Designing a minibinder against a bacterial zinc ribbon domain-containing protein

The surface that the binder covers on this bacterial zinc ribbon domain-containing protein is a run of largely hydrophobic strands, bordered by loops carrying glutamines and arginines. An 84-residue minibinder lies across it with two helices. All structures and binding outcomes here are computed predictions, with no measurements behind them.

Target sequence: MALNKCRECGRDISDQAMACPHCGAPFPARADWMGWGVDKELGPRIFGYPFVHIAFGRDARGRLRVAKGVIAIGQFAIGGISIAQFGVGLIGGIGQMILAPLALAQLAAGYITVGQIVIGYMGLAQAGLAVHLWSMHRADPEAVRFFKELFYTILQLIGQKPPAERV

Starting binder sequence: NLFFPGGGNPDDEEEAAEQERRDFELYMAQEEVAETISGLIQKGDITVEEAVAFFRIMVKIVLAKTPEEAKEVVKELKEVLAKR

Structure prediction before any mutation:
Amino acid sequence: MALNKCRECGRDISDQAMACPHCGAPFPARADWMGWGVDKELGPRIFGYPFVHIAFGRDARGRLRVAKGVIAIGQFAIGGISIAQFGVGLIGGIGQMILAPLALAQLAAGYITVGQIVIGYMGLAQAGLAVHLWSMHRADPEAVRFFKELFYTILQLIGQKPPAERV
Amino acid sequence: NLFFPGGGNPDDEEEAAEQERRDFELYMAQEEVAETISGLIQKGDITVEEAVAFFRIMVKIVLAKTPEEAKEVVKELKEVLAKR
């Protein structure tokens, strides 16, 4: 069994440790550990947040990188528009699980929601809870009209473009 | 955050180590919640009741400031999953 010292707290640890049991530092025997993933900010700052923030992975201390910005992109995001696995948007979001007024996600919650499962006021889903819901089991007239009009509008815009741009 | 402020003072070093331990516990709980929910979403076998609970749980884990709060959220998630 080989022992090394944690790069953060200095206590004895296994040189094979994935996390320090004393302070929580990831890969504590690796003196050059700087974390992994992406943390990139673009554009001007608005109220102290970058215009675009792209963040994935973990920092050197093992903390999850959370994207925060006007447009936030990552595994976890909080922004005006969030594109994330888990996102909160002030205006909208796209991802696996999104909470936003305009949400498009596998699990979407908000005002106008589209996904596999939705929770909202106006919804298009396989299943959900909404005042106006178009799902496999319910076809509320208001939801059907709203989403049909939206669908036809999108088809008009797409129908003017070559099919290769759809991919 | 890679460095202890105050240099060689033992009390400062002990307080910094304790804070890092508490940060680690918080992040481990947050990771557990996130990976569990993400995996279930990817499987696609989620009921509407579970989805409502998952949104409640996600809000709570994001707002958790202490490892004790985060562990309560993990317990809530496990209780929801125990009904499966």
């Amino acid at each position: 069994m080989a022992l090394n010292k944690c790069r953060e707290c200095g206590r004895d640890i296994s040189d094979q440790a994935m996390a320090c049991p004393h302070c929580g530092a990831p890969f504590p025997a690796r003196a050059d550990w700087m974390g992994w993933g992406v943390d990139k900010e673009l554009g001007p700052r608005i109220f102290g947040y970058p215009f675009v923030h792209i963040a994935f992975g973990r920092d050197a201390r093992g903390r999850l990188r959370v994207a925060k910005g006007v447009i936030a992109i990552g595994q976890f995001a909080i922004g005006g528009i969030s594109i994330a696995q888990f996102g909160v948007g002030l205006i909208g979001g796209i991802g696996q699980m999104i909470l936003a007024p305009l949400a498009l996600a596998q699990l979407a919650a908000g005002y106008i929601t589209v996904g596999q499962i939705v929770i909202g006021y106006m919804g298009l889903a396989q299943a959900g809870l909404a005042v106006h819901l178009w799902s496999m089991h319910r076809a509320d007239p208001e939801a059907v009209r709203f989403f049909k009009e939206l669908f036809y509008t999108i088809l008009q815009l797409i129908g003017q473009k070559p099919p290769a741009e759809r991919v | 955050n890679l460095f202890f402020p105050g240099g060689g003072n033992p009390d400062d070093e002990e307080e910094a180590a304790e804070q890092e331990r508490r940060d680690f516990e918080l992040y481990m709980a947050q990771e557990e919640v996130a990976e569990t929910i993400s995996g279930l979403i990817q499987k696609g076998d989620i009921t509407v009741e579970e989805a409502v609970a998952f949104f409640r749980i996600m809000v709570k884990i994001v707002l958790a400031k202490t490892p004790e709060e985060a562990k309560e959220v993990v317990k809530e998630l496990k209780e929801v999953l125990a009904k499966r």

Each trial alters the running best and is compared with it. Mutations always refer to the binder.

The first trial is R21K, and its predicted outcome for engagement of the target is no change. In the first helix, binder Arg21 hydrogen bonds to the backbone of target His22 but sits near the like charge of target Arg11. Lysine makes no lasting contact, so losing the bond and escaping the repulsion may cancel out. The starting design remains the running best.

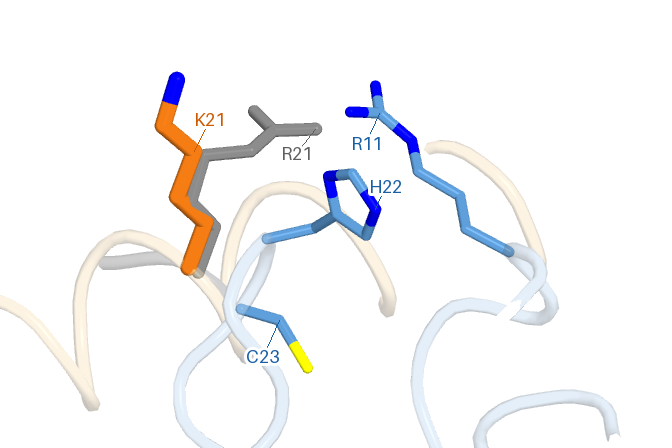
R21K near target Arg11, His22 and Cys23, with the old side chain gray, the new one orange and target residues blue. Throughout, dashed lines are the polar contacts of just the one model drawn; the text goes by what most predictions agree on, which may be fewer bonds.

Summary for V52A: a predicted improvement. Binder Val52, in the second helix, packs against target Ile119, which alanine only grazes. The binder shifts, bringing its Tyr27 against target Arg58 and Leu64, although its Glu31 loses a salt bridge to Arg58. The smaller side chain may let the helices settle more comfortably. V52A is carried forward.

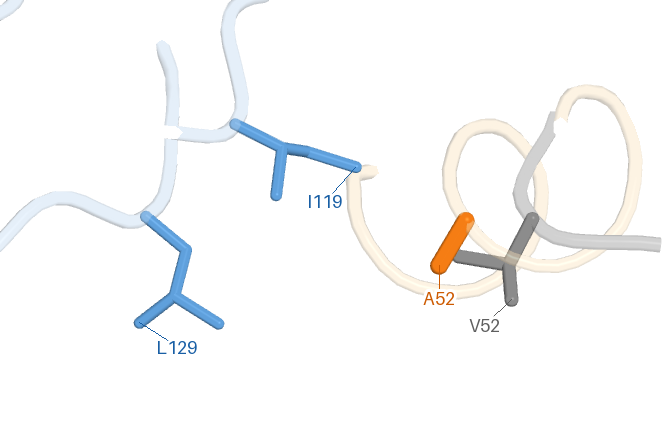
V52A with target Ile119 and Leu129.

Here's the takeaway for P10D/S38E/I41V/F55M: predicted binding deteriorates. Binder position 10 stays clear of the target. Glu38 loses the serine's hydrogen bonds to target Gln85 and Gln96, and Val41 no longer reaches target Gln96 or Gln106. Met55 gains target Phe86 but gives up Ile98, Leu99, Ala108 and Ala109. The central interface looks thinner, though no single mutation can be blamed, and the set is dropped.

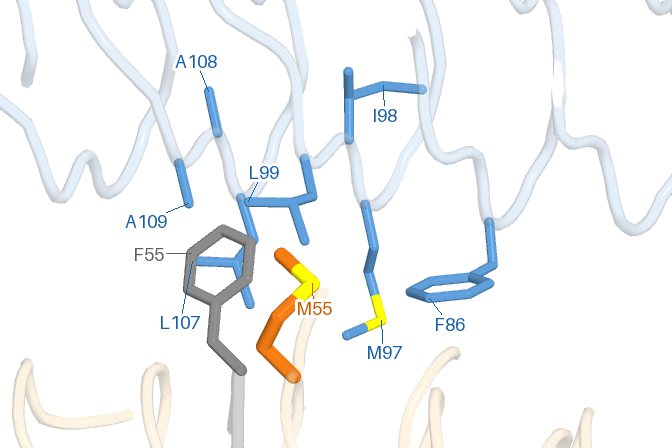
F55M among target Phe86, Met97, Ile98, Leu99, Leu107, Ala108 and Ala109.

With E13P installed, the binder is predicted to be equivalent. Binder Glu13 only brushes target Pro21, and proline makes no steady contact. Proline can disrupt a helix, but is probably tolerated this near the start of one. The running best stands.

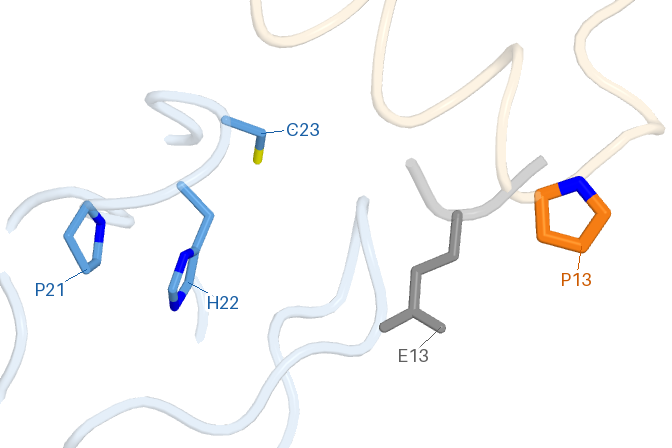
E13P near target Pro21, His22 and Cys23.

For E20Q, the predicted call is better. Binder Glu20 scarcely meets target Gly24 and Ala25, whereas glutamine packs on target Cys23. The pose moves, and binder Glu14 forms a salt bridge with target Arg11. Removing a negative charge near target Glu8 may help this end of the helix approach. E20Q joins the running best.

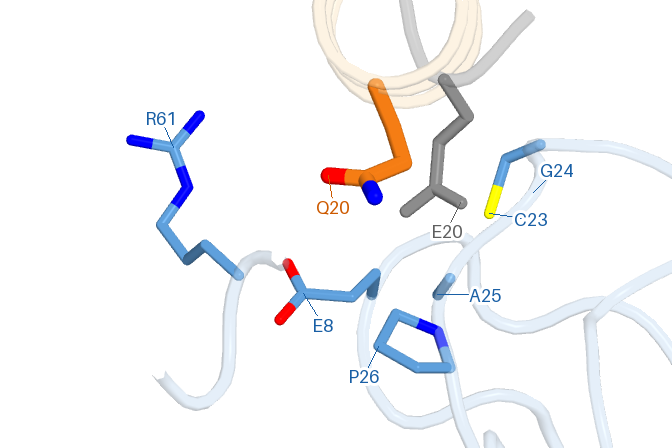
E20Q with target Glu8, Cys23, Gly24, Ala25, Pro26 and Arg61.

Let's talk about V48I. It is predicted to hurt binding. Early in the second helix, binder Val48 rests on target Ala127 and Gly128, while isoleucine rests on Gly128 and Leu129. Farther away, binder Phe24 leaves target Gly24 and binder Val62 meets target Phe76. These exchanges do not clearly explain the loss. Valine stays.

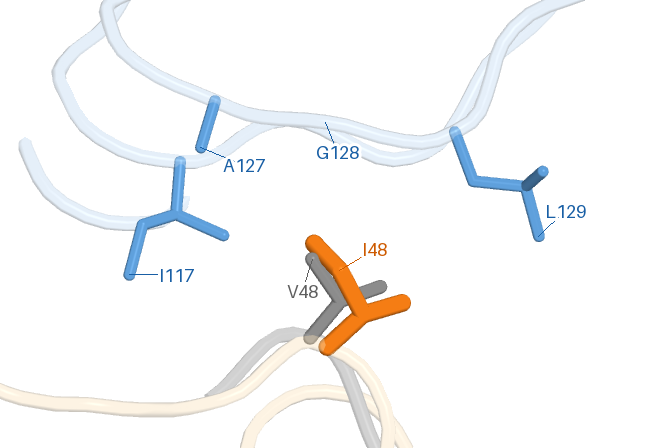
V48I with target Ile117, Ala127, Gly128 and Leu129.

The predicted outcome of F55Y is an improvement. Binder Phe55 sits in the middle of the strands, against target Met97, Ile98, Leu107, Ala108 and Ala109. Tyrosine keeps most of that packing, reaches target Leu99, and hydrogen bonds to the backbone of target Ile98, Leu107 and Ala109. Burying a hydroxyl is costly unless it finds partners, and here the backbone appears to supply them. F55Y is kept.

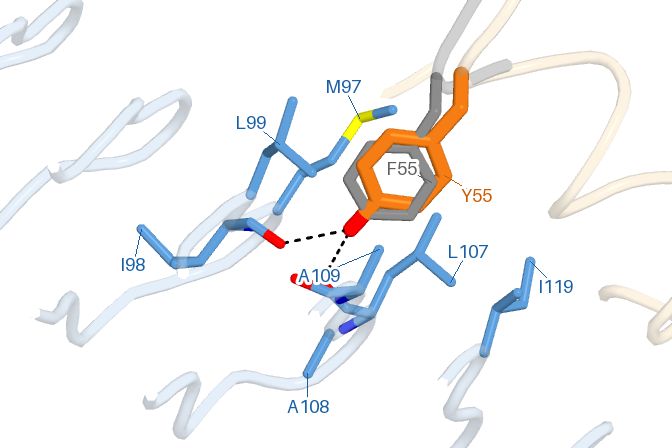
F55Y among target Met97, Ile98, Leu99, Leu107, Ala108, Ala109 and Ile119.

Summary for I41L: a large predicted setback. Binder Ile41, late in the first helix, packs on target Gln96, Met97, Gln106 and Leu107. Leucine retains only Gln96 and Leu107, and binder Ser38 loses its backbone hydrogen bond to target Gln96. These side chains are the same size but branch differently, so shape seems to matter. Since valine also reached less of this site, it appears to suit both the length and the branching of isoleucine, which stays.

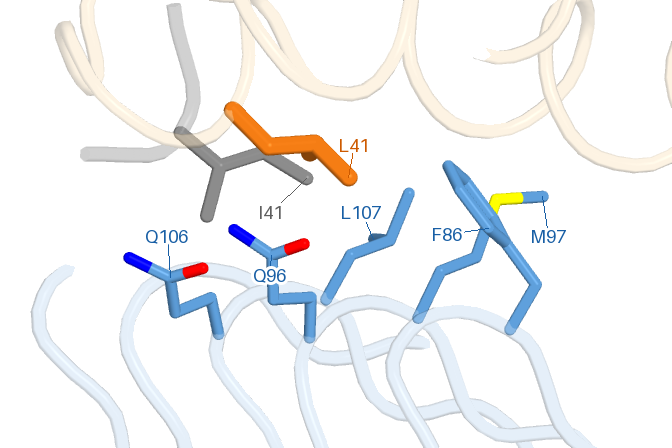
I41L with target Phe86, Gln96, Met97, Gln106 and Leu107.

The takeaway for A34L/V48A/Y55M/M58I is that predicted binding deteriorates sharply. Binder Leu34 trades target Phe86 for Leu64, Ala48 trades target Ala127 for Leu129, and Ile58 keeps the methionine's partners, target Phe86 and Met97. Binder Met55 loses the tyrosine's backbone bonds and its reach to target Ile98 and Leu99, and the pose shifts. Both designs with methionine here fare poorly, hinting that a ring matters, but neither isolates it. The set is discarded.

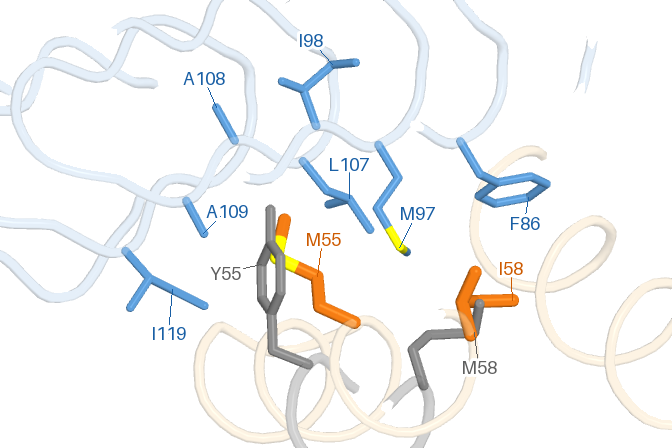
Y55M and M58I with target Phe86, Met97, Ile98, Leu107, Ala108, Ala109 and Ile119.

With E31F installed, the binder is predicted to be far inferior. Midway along the first helix, binder Glu31 again has a salt bridge to target Arg58 in the running best. Phenylalanine hardly touches that arginine, and binder Ala17 and Gln20 lose packing near the target's N-terminus. A charge pair seems to have been exchanged for a greasy ring with little to rest on. Glutamate stays.

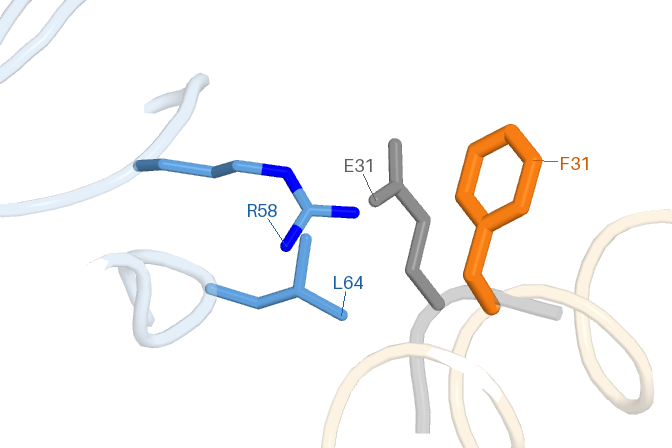
E31F with target Arg58 and Leu64.

For A51V, the predicted call is worse. Binder Ala51, in the second helix, packs on target Leu107, and valine adds target Ile119. More contact need not mean a better fit: the extra bulk may crowd a close approach, and valine is less suited to a helix. Binder Arg21 also comes near the like charge of target Arg11. Alanine is retained.

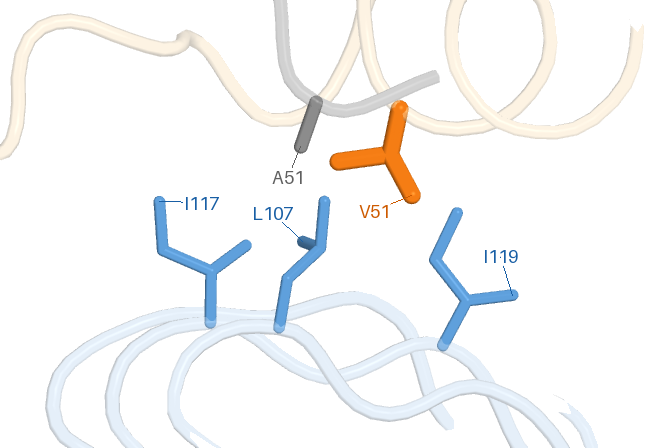
A51V with target Leu107, Ile117 and Ile119.

Let's talk about A34I/I46L/Y55F/V59H. Together they are predicted to help binding. Binder Ile34 packs on target Leu64 and Phe76, leaving Phe86. In the loop between the helices, binder Leu46 adds target Leu107 to its contact with Ile117. Binder Phe55 gives up the hydroxyl's bonds but adds target Phe86 and Ala108, while binder His59 just brushes Phe86.

The first helix also finds new partners as the pose moves: binder Asp23 pairs with target Arg63, and binder Phe24 packs on target Phe27 and Trp33. No one mutation can take the credit, so this does not show that phenylalanine beats tyrosine. All four are carried forward.

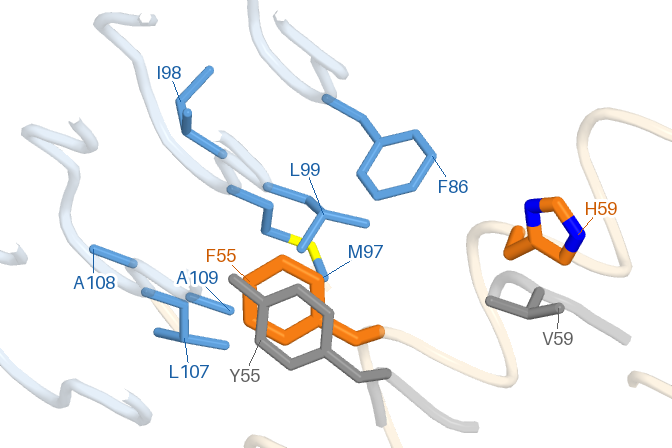
Y55F and V59H with target Phe86, Met97, Ile98, Leu99, Leu107, Ala108 and Ala109.

The predicted outcome of Q42A/V48I/H59F/K65R is no change. Binder position 42 remains marginal beside target Gln96 and Gln106, and Ile48 meets target Gly128 as valine does. Binder Phe59 gains packing on target Phe86, but binder Arg65 brings a like charge near target Arg63, and binder Leu46 and Phe54 lose target Leu107. Gains and losses may balance, so V48I's earlier cost could be either masked or absent. The running best is unchanged.

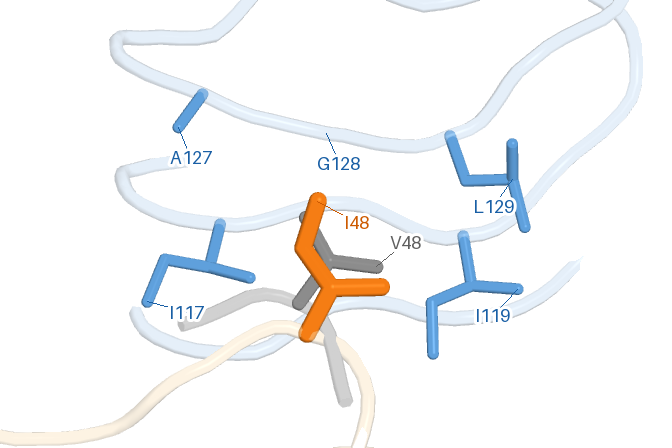
V48I with target Ile117, Ile119, Ala127, Gly128 and Leu129.

Summary for L26W: a predicted setback. Binder Leu26, in the first helix, packs against target Arg63. Tryptophan only skims target Arg58, Gly62 and Arg63, and the shifted pose breaks the salt bridges from binder Asp23 to target Arg61 and Arg63. The large ring probably fits poorly against this loop, and leucine stays.

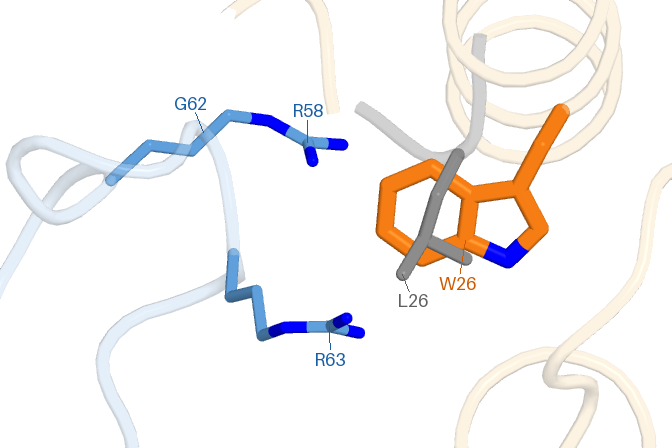
L26W with target Arg58, Gly62 and Arg63.

Here's the takeaway for D23Q: predicted binding holds steady. Binder Asp23 packs on target Trp33 as well as pairing with Arg61 and Arg63. Glutamine instead hydrogen bonds to the backbone of target Gly24. In the altered pose, binder Phe24 leaves target Phe27 and Trp33, while binder Glu15, Ala16 and Gln19 meet target Pro21. This stretch of helix seems to have comparable alternative resting places. The mutation is not adopted.

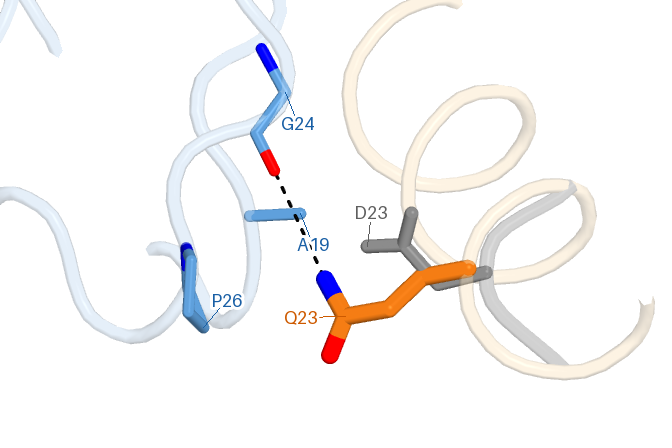
D23Q with target Ala19, Gly24 and Pro26, the old binder laid onto the new pose.

With Q20L/T47Y/V48R/A51G installed, the binder is predicted to be far inferior. No reliable pose emerges, so the new contacts are unknown. Beforehand, binder Gln20 and Thr47 touch the target only lightly, Val48 rests on target Gly128, and Ala51 packs on target Leu107 and Ile117. Arginine could put a charge against nonpolar strands, and glycine could loosen the helix, but these are guesses. None is kept.

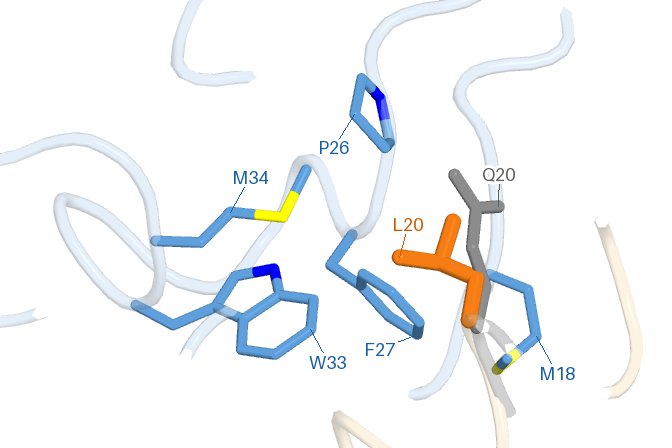
Q20L with target Met18, Pro26, Phe27, Trp33 and Met34, the variant laid onto the earlier design's pose.

For S38R, the predicted call is no difference. Binder Ser38 hydrogen bonds to target Gln85 and Gln96. Arginine keeps the bond to Gln85 but loses those to Gln96, which binder Ile41 also leaves. A long, flexible hydrogen-bond donor appears acceptable here, though without benefit, so serine remains.

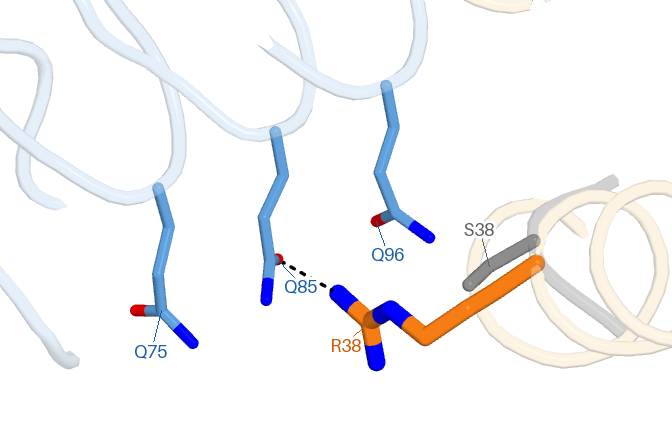
S38R with target Gln75, Gln85 and Gln96.

Let's talk about F24Y. It is not predicted to change binding. In the first helix, both rings pack on target Phe27, Arg30 and Trp33. The hydroxyl finds no hydrogen-bond partner on the target and seems to add little. Phenylalanine stays.

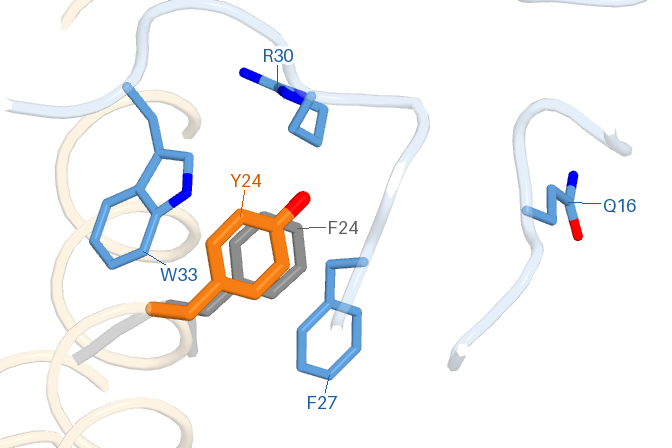
F24Y with target Gln16, Phe27, Arg30 and Trp33.

The overall best is the design produced by A34I/I46L/Y55F/V59H. It differs from the start by E20Q/A34I/I46L/V52A/V59H, with position 55 back to phenylalanine. It is predicted to bind far better than the start, and its interface is modelled with confidence.

Final binder sequence: NLFFPGGGNPDDEEEAAEQQRRDFELYMAQEEVIETISGLIQKGDLTVEEAAAFFRIMHKIVLAKTPEEAKEVVKELKEVLAKR

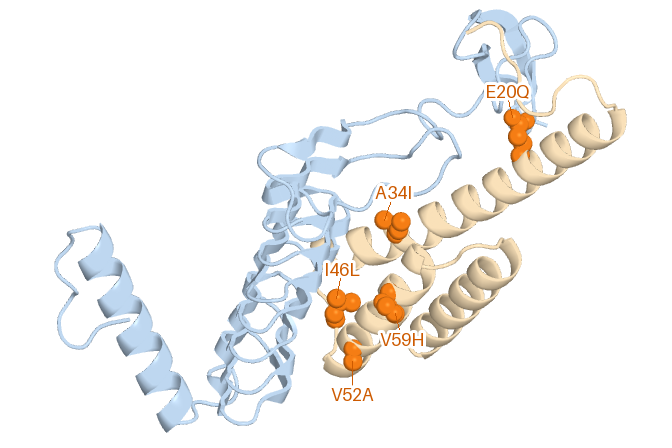
The whole final complex, with the target pale blue, the binder pale orange and side chains that differ from the start as orange spheres.

For this target, the predictions favor a closely fitted hydrophobic center. They favor an aromatic ring at binder position 55, against target Met97 to Leu99 and Leu107 to Ala109, and isoleucine at binder position 41, against target Gln96, Met97, Gln106 and Leu107. Alanine is preferred to valine at binder positions 51 and 52. Binder Ile34, Leu46, Val48 and Met58 extend the nonpolar packing, though their individual worth is less certain.

Around that center, the predictions favor glutamate at binder position 31 for target Arg58, and glutamine over glutamate at 20. Binder position 38 accepts serine or arginine for bonding to target Gln85, and 24 accepts phenylalanine or tyrosine against target Phe27 and Trp33. The salt bridges of binder Asp23 appear replaceable. The changes to avoid, by these predictions, are leucine at 41, phenylalanine in place of the acid at 31, extra bulk at 26 or 51 and, more tentatively, isoleucine at 48 or methionine at 55.